The target is the PH domain of oxysterol-binding protein-related protein 2B from Arabidopsis thaliana.

Target sequence: GRSVAGILYKWTNYGKGWRSRWFLLRDGILSYSKIRRPENVNLLSPSDDLRLIGDISTDRLLRMKSCSGRSRRKHHKNIGIVHLKVSSYRESKSDHRKFYIFTATKTLHLRTDSRSDRAAWLQALASTRG

Starting minibinder: MLTEEEKELLKALQKRAESEEELEEVEEMFDVYRFVKNRPGGEPLVKFIKAIAEGKDVSDHYKEVLKLKVKFMKKFIEEEEKNQ

In silico complex, binder last:
């Protein structure tokens, strides 16, 4: 199916705060990366069945420099992945914008801009798991 | 205050990390270890985390451990949310 993408805030211990990350849900895999130069986000082709969640306008997003099909620097690879068939998720009870994704080895603490954006992501995650 | 056993486990886990993202995962695993090692039912998760620190293949335990991790992480998150 349908791909889903958008900006989520991910908690990072080393940054001691919420950091914006680009998230893509496709074929049962949720992947995420740093937003280096958001200028290329507006160039994303809707040629595939791609749903965008949340505000990705130029005002919200800094331009993102596009990397070639292969990374030129191995140290800038910050892509993480989650295989949804071996994951679980939970809404936060205390923050209507926050949710968690668990795997056996990691816990993603994620936040959206709104309750409705969180609901959209959780619905997308539930639809992918079946 | 970390015990010597805890310091050794953390060092072993940190050696497995090849990126900042993986280092955050390792440190979360260590926090989970400290949370569950003194709780009934935490033993399989402790064993899993130690196996990762030793570089062993843990794929056979992934689904069982996920269930345990979710159970304990719910408790951990509830305690964190009380302190907000």
């Amino acid at each position: 199916g349908r791909s889903v993408a958008g900006i989520l805030y991910k908690w990072t211990n080393y940054g001691k705060g919420w950091r914006s990350r680009w998230f893509l849900l496709r074929d049962g895999i949720l992947s995420y990366s740093k937003i280096r130069r958001p200028e290329n986000v507006n160039l994303l082709s809707p040629s595939d069945d791609l749903r965008l969640i949340g505000d990705i306008s130029t005002d919200r997003l800094l331009r993102m420099k596009s990397c070639s099909g292969r990374s030129r620097r191995k140290h800038h690879k910050n892509i993480g992945i989650v295989h949804l068939k071996v994951s679980s998720y939970r809404e936060s009870k205390s923050d209507h914008r926050k949710f968690y994704i668990f795997t056996a080895t990691k816990t993603l603490h994620l936040r959206t801009d709104s309750r409705s954006d969180r609901a959209a992501w959780l619905q997308a995650l539930a639809s992918t798991r079946g | 205050m970390l015990t010597e056993e805890e310091k050794e486990l953390l060092k072993a886990l940190q050696k497995r990390a090849e990126s900042e993202e993986e280092l955050e995962e390792v440190e979360e695993m260590f926090d989970v270890y400290r949370f569950v090692k003194n709780r009934p039912g935490g033993e399989p998760l402790v064993k899993f985390i130690k196996a990762i620190a030793e570089g062993k293949d843990v794929s056979d335990h992934y689904k069982e451990v996920l269930k345990l991790k979710v159970k304990f992480m719910k408790k951990f998150i509830e305690e964190e949310e009380k302190n907000q």

Nothing here rests on measurement: every structure and every effect on binding is a prediction.

The binder's K69, on helix 4, hydrogen-bonds to the target's T107 and the backbone of T103 and K106, and lies against A104. Does K69->E impair binding? Yes, predicted binding is severely impaired, so the starting design remains the current lead. The variant cannot be placed reliably on the target. Lysine donates hydrogen bonds while glutamate normally only accepts them, so the target's backbone oxygens probably lose a partner.

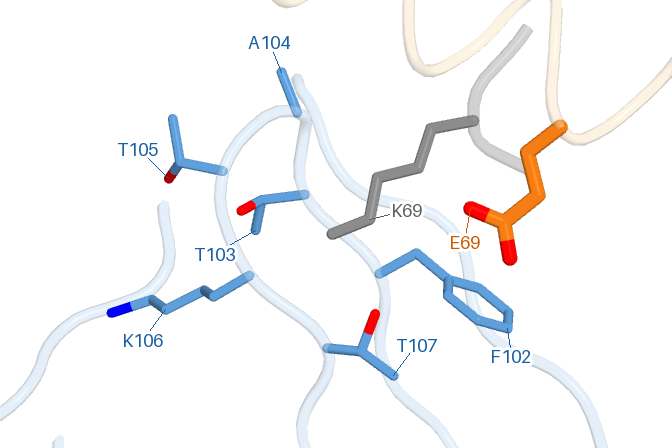
K69->E is overlaid on the earlier pose near target residues T103 to T107, with the old side chain gray, the new one orange and the target's residues blue. Each close-up shows one of several predicted models, with close polar atoms joined by dashes; the text follows the consensus of the predictions, so the two can differ.

The binder's E28, on helix 2, grazes the target's K106 and T107, while L66, on helix 4, nestles against V86, S87, F102 and T103. Does a variant with E28->Q and L66->I gain or lose affinity? It loses a great deal of predicted affinity, and no dependable binding arrangement emerges. Removing a negative charge near the target's K106 could hurt, as could isoleucine's different branching, but the two effects cannot be separated.

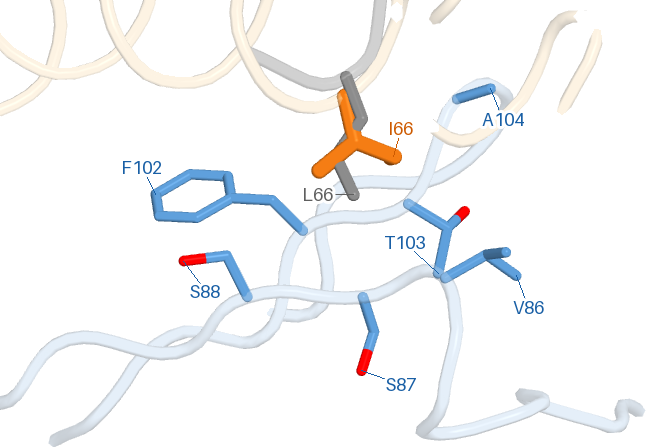
L66->I is shown with the target's V86, S87, F102 and T103.

On helix 2, the binder's E27 rests against the target's Y14; on helix 4, Y62 covers the target's V86, A104 and T105. Do E27->K and Y62->E make the binder less effective? Yes, it is predicted to be far less effective, and its position becomes uncertain. A carboxylate seems a poor substitute for a ring on that largely nonpolar patch, though the charge reversal at 27 may contribute.

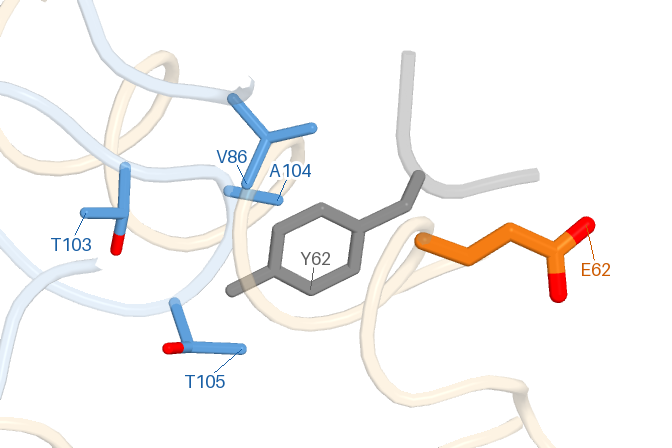
Y62->E is overlaid on the earlier pose beside the target's V86, A104 and T105.

The binder's E20, on helix 2, has no lasting contact with the target. Would E20->R mature affinity? No, it erodes predicted affinity and leaves the binding geometry unresolved. The contacts do not explain this, although the target is rich in lysine and arginine and may disfavor a positive charge here.

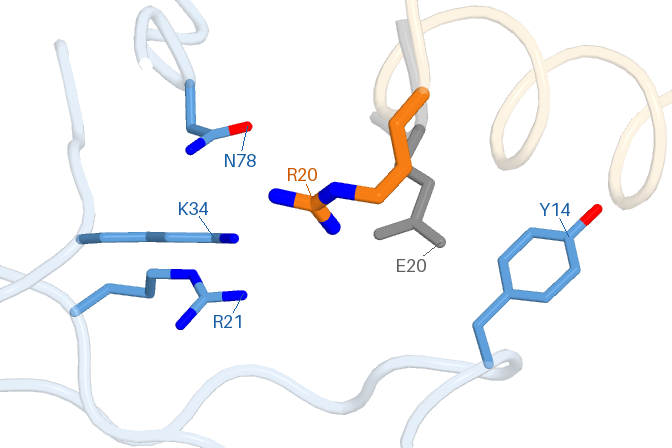
E20->R is overlaid on the earlier pose near the target's Y14, R21, K34 and N78.

Would E20->F, placing an aromatic ring at that same noncontacting position, change how the binder holds the target? Yes, it is expected to bind more weakly, again without a trustworthy placement. Both replacements remove a negative charge, which suggests that glutamate helps through longer-range attraction or by supporting its own helix.

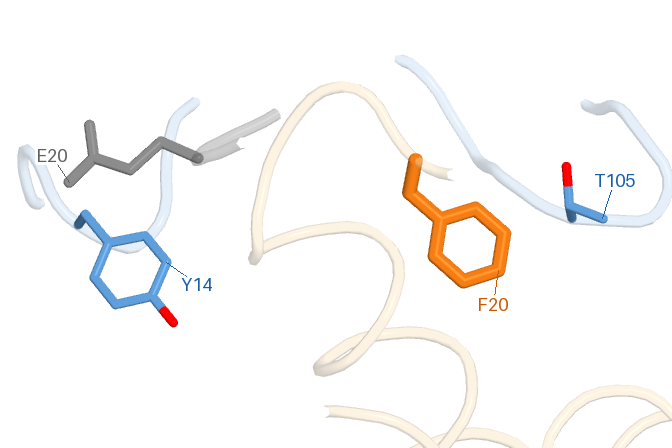
E20->F is overlaid on the earlier pose with the target's Y14 and T105.

Next along helix 2, the binder's E21 forms a salt bridge with the target's K10 and leans on Y32. Does E21->L impair binding? Yes, modelled binding suffers greatly, and the complex is no longer well defined. Leucine could in principle lie against a tyrosine but cannot pair with lysine's charge, so the salt bridge is the likely loss.

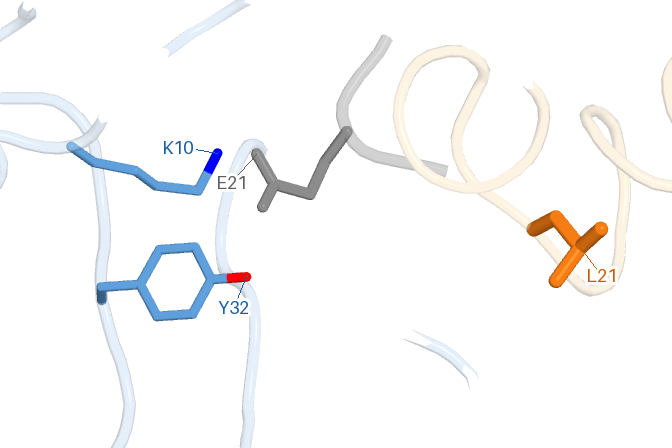
E21->L is overlaid on the earlier pose beside the target's K10 and Y32.

Return to the binder's Y62, lying over the target's V86, A104 and T105. Does Y62->K gain or lose affinity? It loses predicted affinity, with no convincing fit to inspect. Lysine offers a hydrocarbon stem, but probably cannot replace the broad, flat face of the ring.

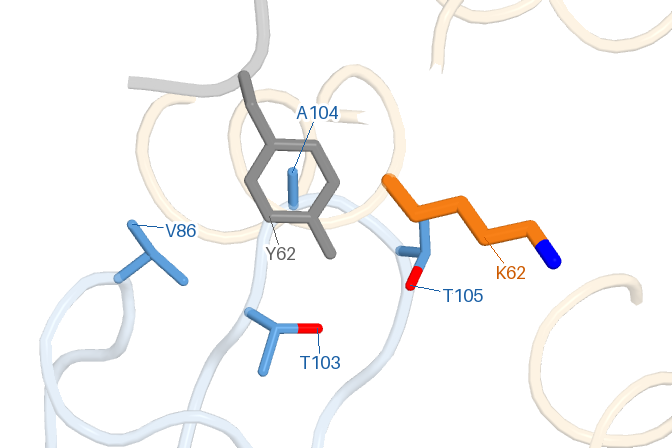
Y62->K is overlaid on the earlier pose next to the target's V86, A104 and T105.

Does Y62->A, which trims that contacting side chain to a methyl group, make the binder less effective? Yes, much less effective in the prediction, and its placement is again doubtful. Alanine adds no charge, yet fares worse than lysine, which suggests that this position needs bulk to cover the target.

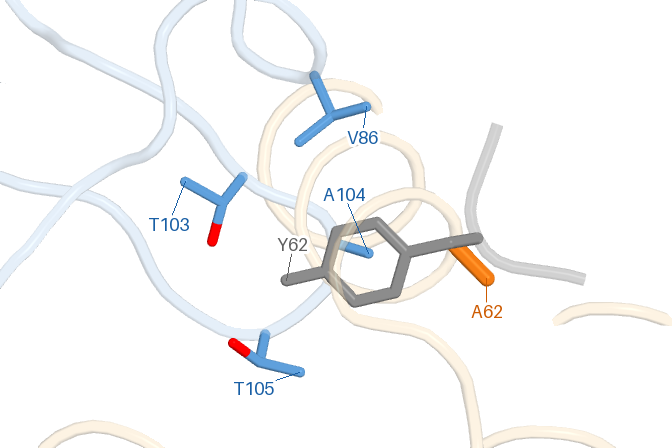
Y62->A is overlaid on the earlier pose facing the target's V86, A104 and T105.

Two binder lysines on helix 4 touch the target, K63 at V86 and K74 at R90. Would K63->E with K74->M mature affinity? Yes, predicted affinity rises greatly, and this variant becomes the current lead. E63 makes no persistent contact, while M74 lies against both R90 and F102 of the target. The binder's E28 gains contacts with the target's K106 and T107 backbone, and L66 shifts from V86 to S88; the binder's E27 and I77 lose their packing on the target's Y14 and F102, respectively. Methionine plausibly suits the aromatic ring and avoids repelling arginine, and both mutations reduce positive charge, so neither can take sole credit.

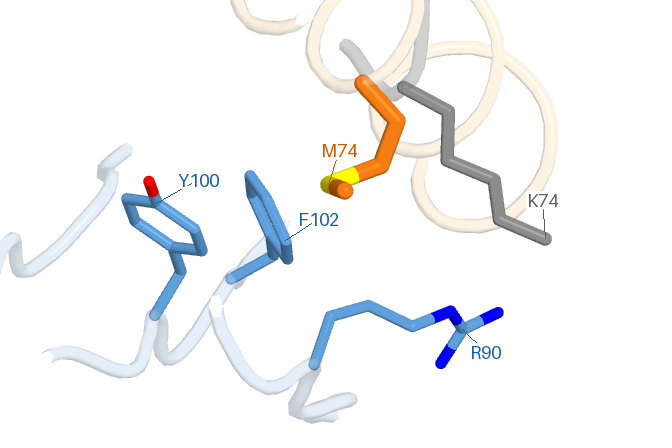
K74->M is shown among the target's R90, Y100 and F102.

In this lead, the binder's E25, on helix 2, forms a salt bridge with the target's K106, and M74 contacts the target's R90 and F102. Would E25->H with M74->S change binding? Yes, computed binding is weaker. H25 still touches the target's K106 and adds a hydrogen bond to Y32, but the salt bridge is gone, and S74 only skims R90. The new bond apparently cannot make up for the lost charge pair and nonpolar surface together.

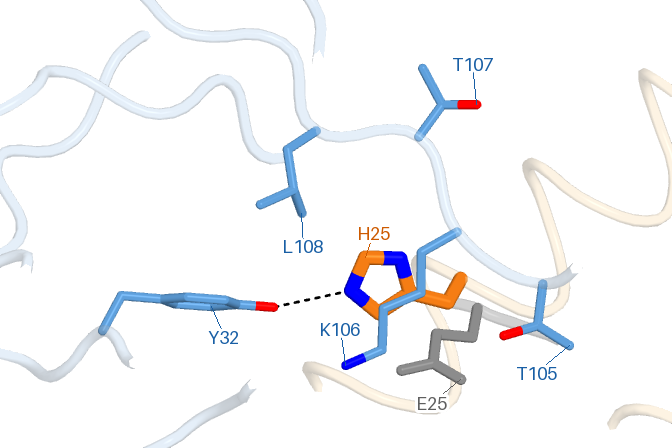
E25->H is shown near the target's Y32, T105 and K106.

The binder's F48, on helix 3, presses against the target's A104 and T105, while M74 meets R90 and F102. Do F48->L and M74->Q impair binding? Yes, the predicted damage is large, and no reliable complex forms in the modelling. Leucine is smaller than phenylalanine and glutamine more polar than methionine, so either could weaken nonpolar packing.

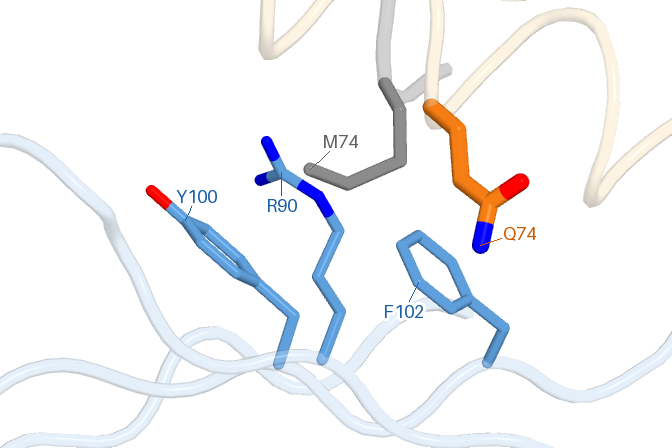
M74->Q is shown beside the target's R90, Y100 and F102.

The binder's D31, on helix 2, makes no consistent contact with the target. Does D31->K gain or lose affinity? It gains predicted affinity and joins E63 and M74 in the current lead. K31 has no consistent contact either, and the binder's E28 loses its contacts with the target's K106 and T107 backbone, so the interface does not explain the gain. Lysine favors helices more than aspartate does and might steady this acidic stretch.

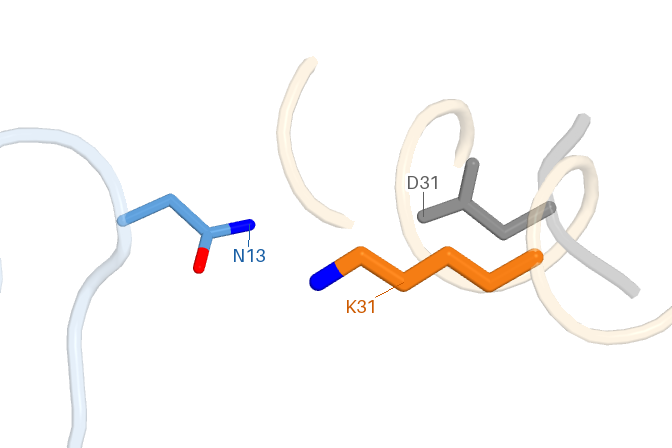
D31->K is shown with the target's N13.

On helix 3, the binder's I52 just brushes the target's T105; on helix 4, L66 now sits against the target's S87, S88, F102 and T103. Do I52->N and L66->Y make the binder less effective? Yes, predicted binding falls sharply. N52 still only brushes the target. Y66 hydrogen-bonds to the target's K85 backbone and touches V86, S87, S88 and T103, but no longer F102. Tyrosine may be too large for leucine's place, or asparagine may unsettle the binder's own packing.

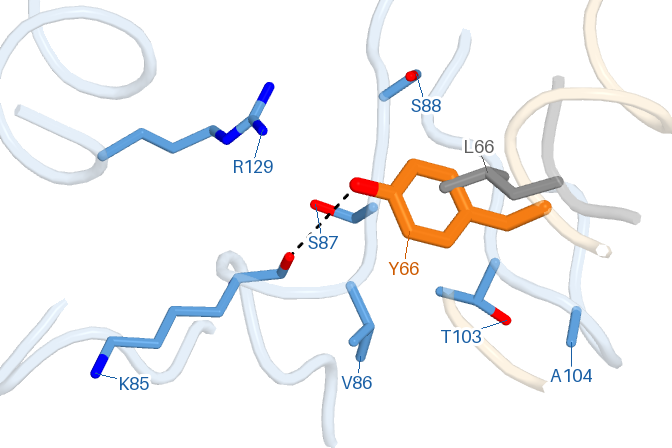
L66->Y is shown with the target's K85, V86, S87, S88 and T103.

Neither S59 nor E63, both on the binder's helix 4, keeps in contact with the target. Would S59->E together with E63->K, which restores the original lysine, mature affinity? No, predicted affinity erodes badly, and the binding mode becomes unclear. Lost contacts cannot account for this. The result fits a preference for glutamate over lysine at 63, but the mutation at 59 could equally be responsible.

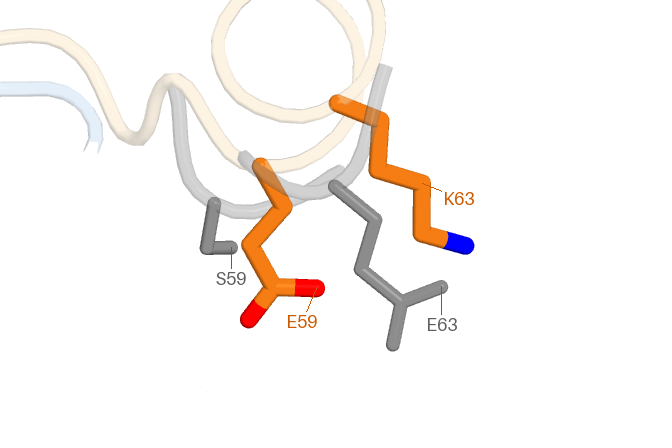
S59->E and E63->K are overlaid on the earlier pose, with no target residue near enough to draw.

Near the end of helix 4, the binder's E81 hydrogen-bonds to the target's S94. Would E81->W alter binding? Yes, binding is predicted to weaken. W81 scarcely reaches the target's H109. The binder's Q84 picks up contacts with the target's W11 and K98, and E28 regains its bond to the T107 backbone, yet these do not compensate. The large ring seemingly gives up a useful polar contact without finding a surface to cover.

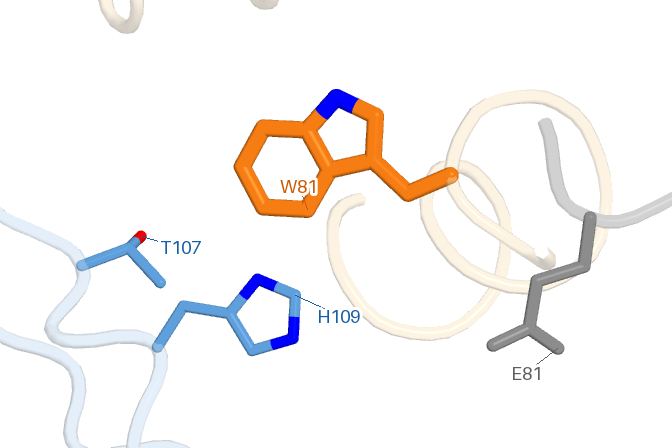
E81->W is shown near the target's T107 and H109, with the old binder overlaid on the new pose.

The binder's K69 still bonds to the target's T107 and the backbone of T103 and K106, and touches A104. Does K69->H impair binding? No, it improves predicted binding, and the mutation is kept. H69 hydrogen-bonds to the target's T107 and the backbone of T103 and A104, and rests against K106. The binder's E24 trades its salt bridge with the target's K10 for bonds to N13 and the Y14 backbone, while the binder's E27 loses a bond to N13. Unlike glutamate, histidine can still donate hydrogen bonds, and its compact, mostly neutral ring may fit this loop better than lysine.

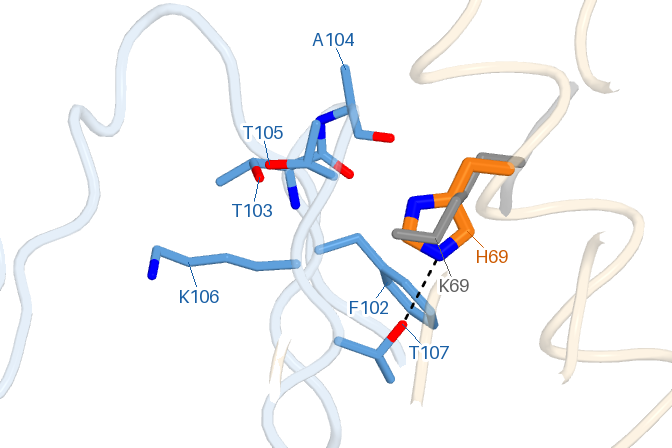
K69->H is shown against target residues F102 to T107.

The best design overall carries D31->K, K63->E, K69->H and K74->M. It is predicted to bind far better than the starting design, with a confidently modelled interface.

Final sequence: MLTEEEKELLKALQKRAESEEELEEVEEMFKVYRFVKNRPGGEPLVKFIKAIAEGKDVSDHYEEVLKLHVKFMMKFIEEEEKNQ

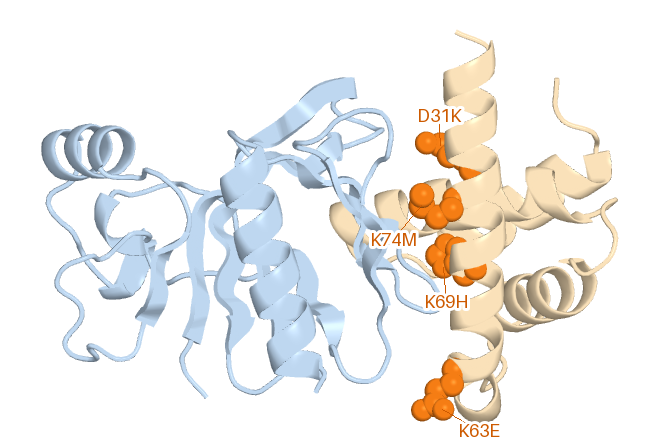
The final complex is shown with the target pale blue, the binder pale orange and the mutated side chains as orange spheres.

The predictions favor a binder that holds the target's T103 to T107 stretch with a hydrogen-bond donor at 69, preferably histidine, and a bulky ring at 62. They also favor keeping F48 against the target's A104 and T105, and L66 and M74 against its F102, although these three were only changed alongside other residues. The binder's V70, M73 and I77, never varied, extend that nonpolar face over the target's F102 and Y100.

Around this core, the predictions favor binder glutamates: at 21 for the target's K10, at 81 for its S94, at 20 despite the lack of direct contact and, less certainly, at 25 for its K106 and at 63. Negative charge is not preferred everywhere, since lysine outperforms aspartate at 31, where it hydrogen-bonds to the target's N13 in the final model. What they disfavor is an acid at 69, a small or charged side chain at 62, nonpolar replacements for the glutamates at 20, 21 and 81, and probably polar side chains at 74.